# Fitting a nanobody to the antiterminator Rof

This site on Rof, a transcriptional antiterminator from Gammaproteobacteria, poses a mixed chemical problem. A helix bearing acidic and hydrophobic side chains lies beside a strand rich in arginine and lysine. A binder has to cover the greasy surface while finding partners for charges of both signs.

All structures and binding effects here are computed, and would need experiments to confirm them.

Target sequence: MSSNDYQPISCDLHSEYELLAMHRKPVTVQYLDDQGAEQHFQGIIKDLVTRDGAEYMQLEGEDGTLEVRLDRIERVRKH

Starting nanobody: QVQLQESGGGLVQAGGSLRLSCAASGHTEFIAAMGWFRQAPGKEREFVGAISWDGGNSSYADSVKDRFTISRDNAKNTVYLEMNNLKPEDTAVYYCAAEDFLSLHWGDIELYAYWGQGTQVTVSS

The two are predicted to dock like this:
Amino acid sequence: MSSNDYQPISCDLHSEYELLAMHRKPVTVQYLDDQGAEQHFQGIIKDLVTRDGAEYMQLEGEDGTLEVRLDRIERVRKH
Amino acid sequence: QVQLQESGGGLVQAGGSLRLSCAASGHTEFIAAMGWFRQAPGKEREFVGAISWDGGNSSYADSVKDRFTISRDNAKNTVYLEMNNLKPEDTAVYYCAAEDFLSLHWGDIELYAYWGQGTQVTVSS
């Protein structure tokens, strides 16, 4: 694994995230931060990127931007 | 509010086929996935399979994955369960369910917020 603890999500779930990004669907993302605490972010998925052997979701919202590793995302809800 | 209505249940001989339908109405824009559960007399409600609303990705319980197929008709807000090679142990009330988020936990009954009333499927030997 190119990142020590990164666990790839399934291709099916990745494709679901791609559709949300493509259609610019507003979402709320529930994710775990670096300390393992649950966090929420509301926004639009701008891109899915690969960097250093891990995959990330990039979001923009009213409260700024977020980049979160895909394996730390617990739930994505559409608005 | 999302409302779900199942149809298509009935009596069928072992080895036969049935197609169940689940029509969604109301605020269907909130649906992320729809699933089928079933409950036989005296047993707990169990996962049968699910399909994602936008991407059309599906997952099935091991006991049915070679015999059952889930599909959807976006224009009708309807999900189908095509059941083939039916066995007496498939006898149950079949429930349609919907969840409003994407996750990896397709079979977790507690994640489904909306439920239909159920339709009886009876498979005679």

Numbering is sequential along each chain, with no antibody scheme. Every swap is in the nanobody's binding loops, CDR1 to CDR3. Each trial modifies the incumbent, the best design so far, and its swaps carry forward only if the variant improves on it.

## 1. S103F

S103 in CDR3 only grazes target E74. In the S103F variant, the predicted interaction is weakened. No reliable pose emerges, so the contacts cannot tell us why.

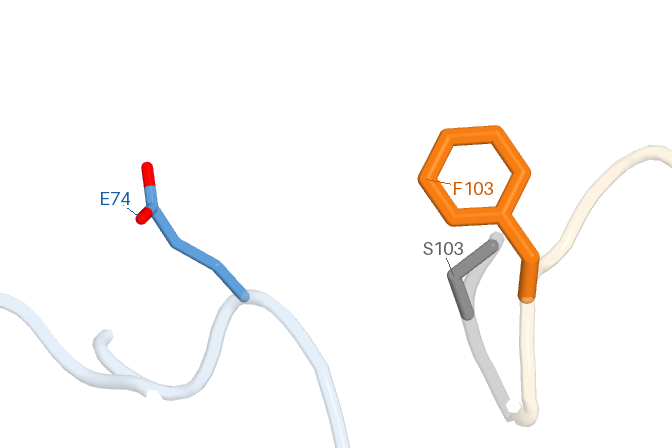
S103F beside target E74, with the old side chain gray, the new one orange and target residues blue. Throughout, dashed lines are the polar contacts of just the one model drawn; a bond that most other predictions lack is treated as absent in the text.

## 2. L102I

L102 in CDR3 rests against target E16 and Y17, and its backbone hydrogen-bonds to that of target V76. Variant L102I is modelled as equivalent to the incumbent. Isoleucine trades target Y17 for L20 and keeps the backbone bond, which may explain the tie, although binder D100 loses its packing against target R77.

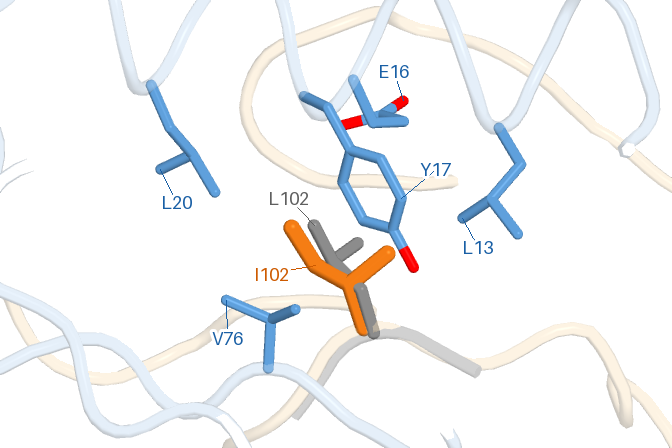
L102I among target L13, E16, Y17, L20 and V76.

## 3. A32I, S103Q and L111Y

A32 in CDR1 and S103 and L111 in CDR3 lightly brush target K78, E74 and R75, respectively. The prediction for A32I, S103Q and L111Y together is a setback. The complex is too uncertain to interpret, and no single swap can be blamed.

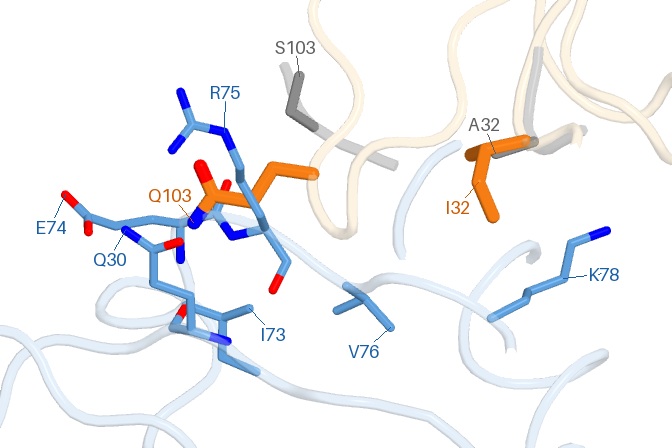
S103Q and A32I laid onto the earlier design's pose, with target Q30, I73, E74, R75, V76 and K78.

## 4. D100Q, L102H and L111E

In CDR3, D100 forms a salt bridge with target R77, L102 contacts both helix and strand, and L111 skims target R75. The computed verdict on D100Q, L102H and L111E is essentially unchanged binding.

E111 gains a salt bridge to target R75, and H102 hydrogen-bonds to target E16 while keeping the backbone link. However, Q100 gives up its salt bridge, and binder S52 and G55 lose their bonds to target E16. Gains and losses plausibly cancel.

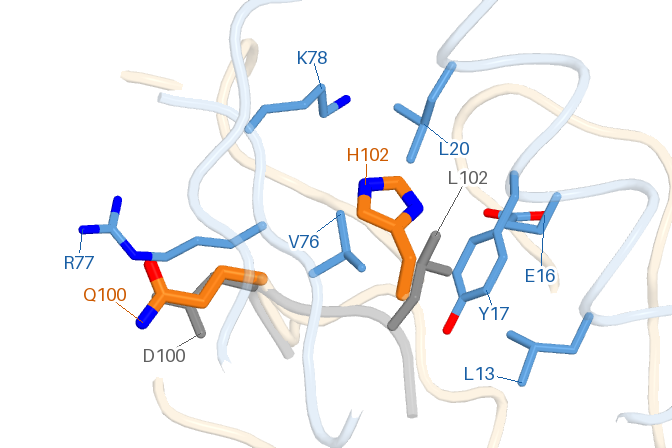
L102H and D100Q with target L13, E16, Y17, L20, V76, R77 and K78.

## 5. N57G

N57 in CDR2 lies against target D12, hydrogen-bonding to its backbone and to target E16. For complex formation, N57G is a predicted loss. There is no dependable pose, but removing the amide probably costs those bonds, and glycine may loosen the loop.

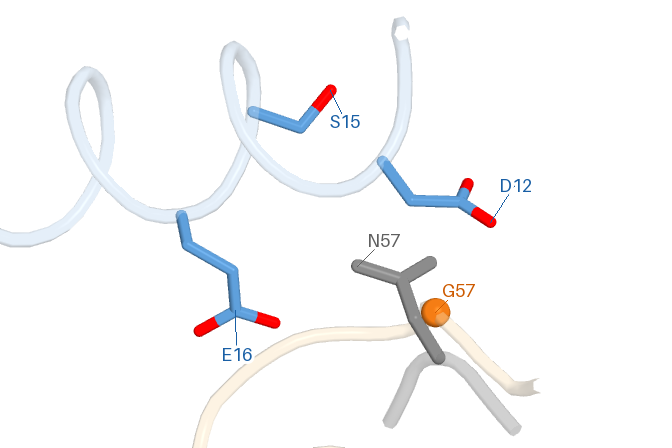
N57G near target D12, S15 and E16.

## 6. N57G and F101Y

N57G, which removes that same amide, now comes with F101Y in CDR3, where phenylalanine lies against target R75 and R77. Modelled engagement falls below the incumbent's. The variant cannot be placed reliably, and since N57G hurts alone, we learn little about tyrosine.

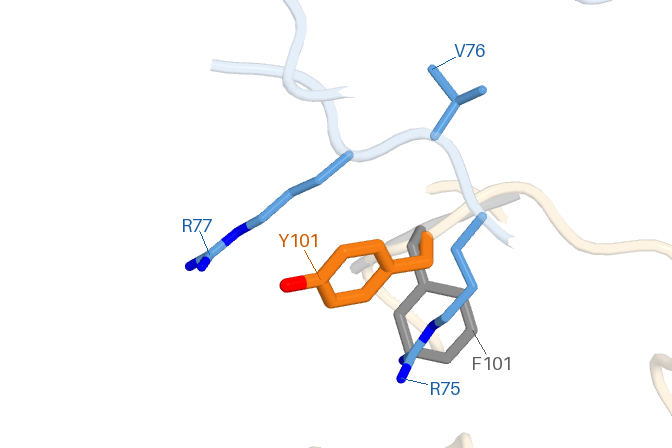
F101Y beside target R75, V76 and R77.

## 7. D54N, L102I and L104Y

D54 in CDR2 pairs with target K78. In CDR3, L102 meets target E16, Y17 and V76, and L104 leans on target L13. With D54N, L102I and L104Y, the predicted interaction is weakened, and no trustworthy pose results. L102I alone is neutral, so suspicion falls on the lost charge, the bulky tyrosine or the combination.

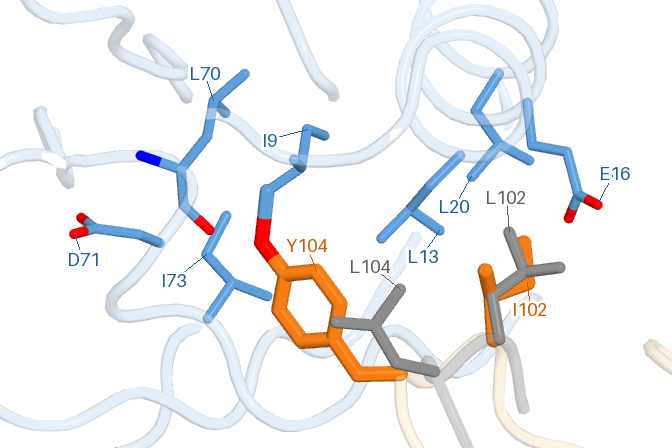
L102I and L104Y with target I9, L13, E16, L20, L70, D71 and I73.

## 8. A32V and F101L

A32 sits at the fringe of target K78, while F101 covers target R75 and R77. The A32V, F101L variant behaves as a compromised binder in the prediction. Its placement is uncertain. Losing a flat ring against the arginines could matter, but valine may contribute too.

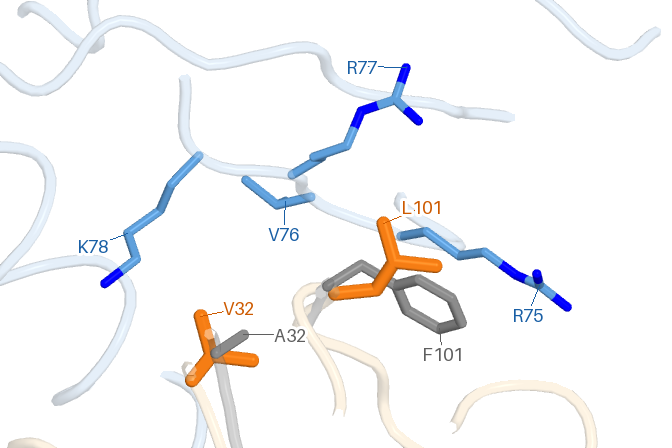
F101L and A32V with target R75, V76, R77 and K78.

## 9. L111E

L111 makes only glancing contact with target R75. L111E alone is a computed improvement and becomes the incumbent. Glutamate forms a salt bridge with that arginine, and binder L104 picks up contact with target I9. Charge pairing is the likely reason, which suggests that the companion swaps in trial 4 mask its benefit.

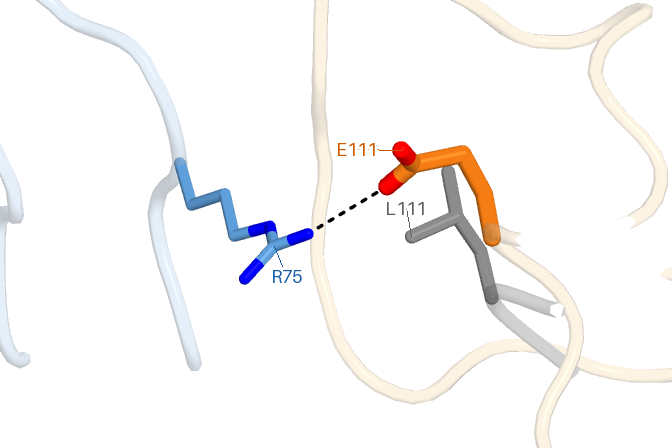
L111E beside target R75.

## 10. A32S and L104R

A32 hardly reaches target K78, and L104 now rests on target I9 and L13. The verdict on A32S with L104R is improved predicted binding, so both carry forward.

S32 remains peripheral. R104 keeps the hydrophobic contacts, adds target D71, and hydrogen-bonds to the backbone of target Q7 and P8. Arginine's greasy stem and polar tip seem to suit this patch, though neither swap is tested alone.

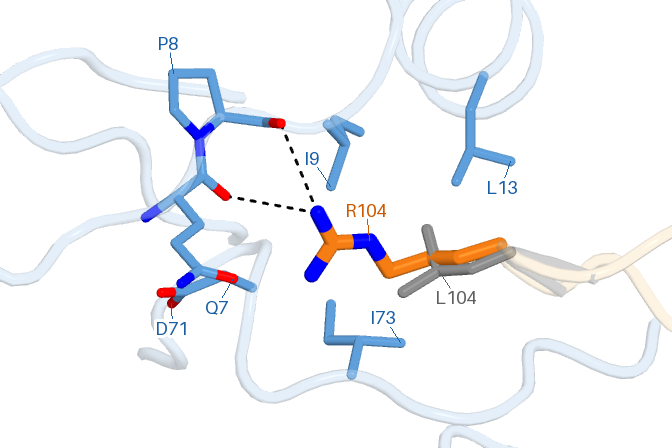
L104R among target Q7, P8, I9, L13, D71 and I73.

## 11. F101Y

F101 lies across target R75 and R77. F101Y brings a predicted loss in complex formation. Tyrosine keeps that packing, but binder F30 loses its contact with target H79, and binder R104 its bonds to target Q7 and P8. The cost may come from a shifted fit elsewhere.

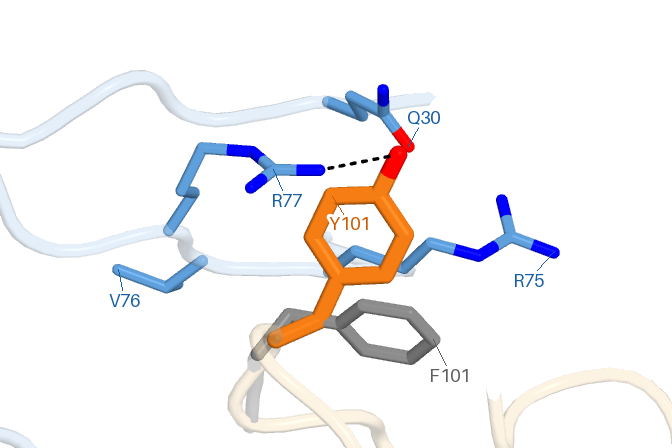
F101Y with target Q30, R75, V76 and R77.

## 12. N57G

In this incumbent, N57 hydrogen-bonds to target S15, E16 and the D12 backbone. N57G again reduces modelled engagement. Glycine scarcely reaches the helix, and binder F30 and R104 lose the same contacts as in trial 11. The amide probably helps seat the nanobody.

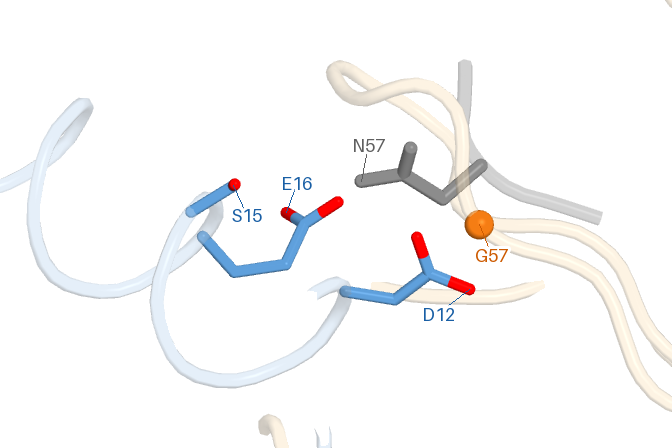
N57G beside target D12, S15 and E16.

## 13. F101L and L102F

F101 covers the target's strand arginines, while L102 sits against its helix and bonds to target V76. In the F101L, L102F variant, the predicted interaction is greatly weakened. No credible pose remains. These neighbors apparently need different shapes, though their effects cannot be separated.

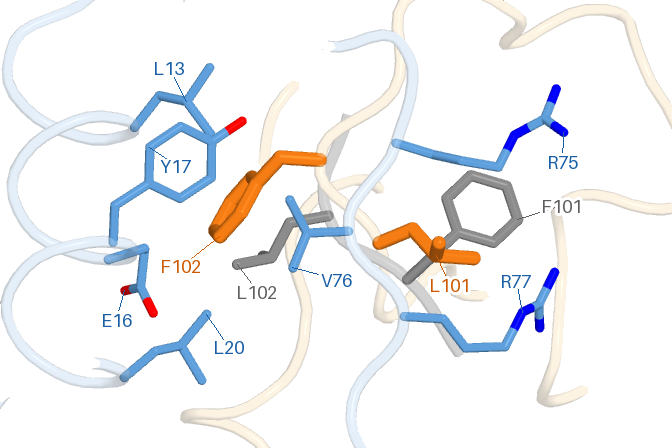
L102F and F101L with target L13, E16, Y17, L20, R75, V76 and R77.

## 14. G55T

G55 in CDR2 hydrogen-bonds through its backbone to target E16. Variant G55T is expected to bind about as well as the incumbent. Threonine both touches and hydrogen-bonds to that glutamate. Possibly offsetting this, binder D54 comes close to the same negative charge, and binder R104 loses its bond to target P8.

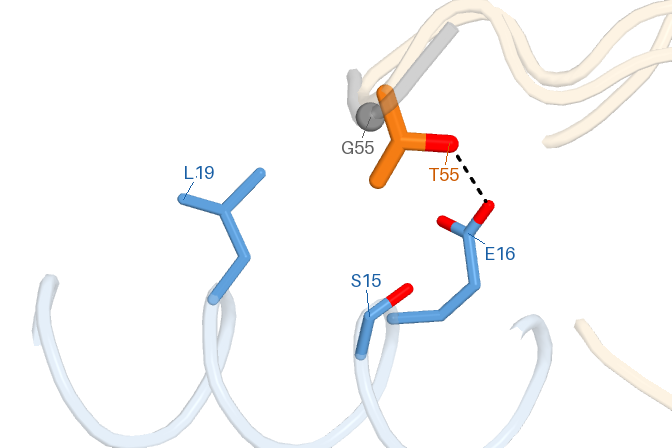
G55T near target S15, E16 and L19.

## 15. F30S and S103F

F30 in CDR1 rests on target H79, while S103 skims target L13, E74 and R75. F30S with S103F is a large predicted improvement and becomes the incumbent.

Neither new side chain makes much contact. Instead, binder W106 in CDR3 settles against target D12, L13 and E16, while binder G55, N57 and R104 give up some hydrogen bonding. A rearrangement that buries tryptophan may explain the gain. S103F alone hurts in trial 1, so its effect may depend on F30S or the swaps kept since.

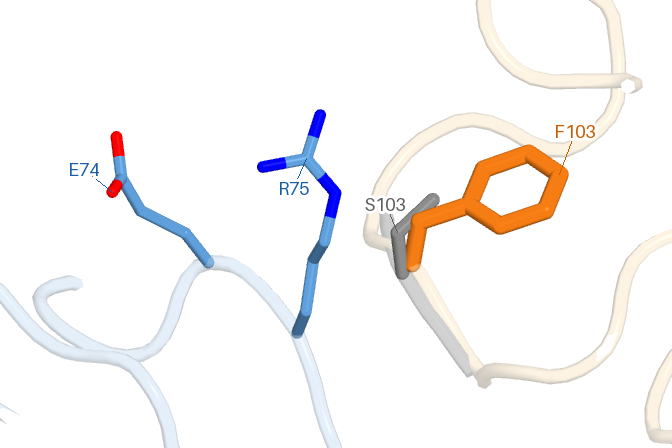
S103F with target E74 and R75.

## 16. S52G, G55T and F101Y

In CDR2, S52 hydrogen-bonds to target E16, and G55 now only brushes target E16 and L19. F101 still covers target R75 and R77. The computed verdict on S52G, G55T and F101Y is improved binding, and all are kept.

T55 nestles against target S15, E16 and L19, bonding to the glutamate as binder G52 and N57 let it go. Y101 adds a hydrogen bond to target R75, and binder L102 gains contact with target L13. Earlier, G55T alone is neutral and F101Y alone unfavorable, so context appears decisive. Perhaps G52 makes room for threonine.

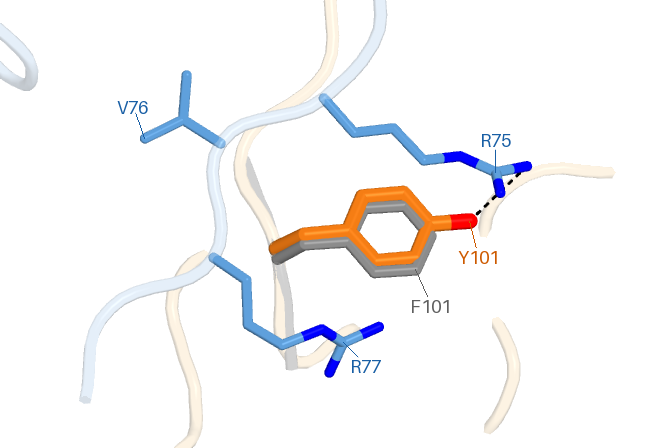
F101Y alongside target R75, V76 and R77.

## 17. L102M and E111F

L102 contacts target L13, E16, Y17 and V76, while E111 pairs with target R75. L102M with E111F gives a large predicted loss in complex formation, with no reliable pose. Phenylalanine cannot keep the salt bridge, a likely cost, and flexible methionine may also fit less well.

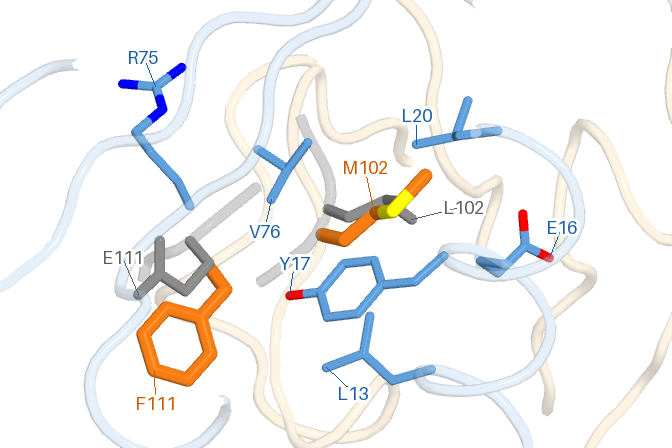
L102M and E111F with target L13, E16, Y17, L20, R75 and V76.

## What this target wants from a binder

The best design comes from trial 16 and carries F30S, A32S, S52G, G55T, F101Y, S103F, L104R and L111E. Its interface is confidently modelled, and its predicted binding is far better than the starting nanobody's.

Final sequence: QVQLQESGGGLVQAGGSLRLSCAASGHTESISAMGWFRQAPGKEREFVGAIGWDTGNSSYADSVKDRFTISRDNAKNTVYLEMNNLKPEDTAVYYCAAEDYLFRHWGDIEEYAYWGQGTQVTVSS

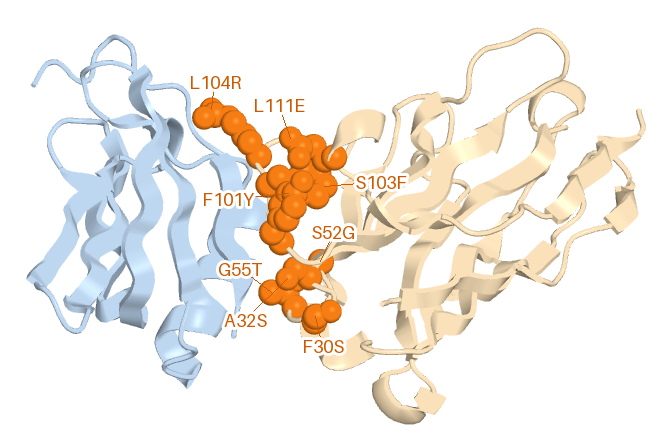
The whole final complex, with the target pale blue, the binder pale orange and side chains that differ from the start as orange spheres.

Along the basic strand, the predictions favor acidic partners: binder E111, D100 and D54 pair with target R75, R77 and K78, respectively. Only E111 has its benefit isolated by a single swap. An aromatic ring at binder position 101 covers the arginines, while the backbones of binder L102 and I31 bond to target V76 and K78.

Along the helix, they favor hydrophobic cover edged with polar groups. In the binder, that means leucine or a similar shape at 102, tryptophan at 106, threonine at 55 to bond with target E16, and asparagine at 57 against target D12. Arginine suits binder position 104, where it ends up bonded to the backbone of target D71.

The predictions argue against glycine at binder position 57 and, with less certainty because the swaps come in groups, against leucine at 101 or removing the acids at 54 and 111. Avoid judging a swap from one background alone: S103F and F101Y each lower predicted binding singly, yet both belong to the best design.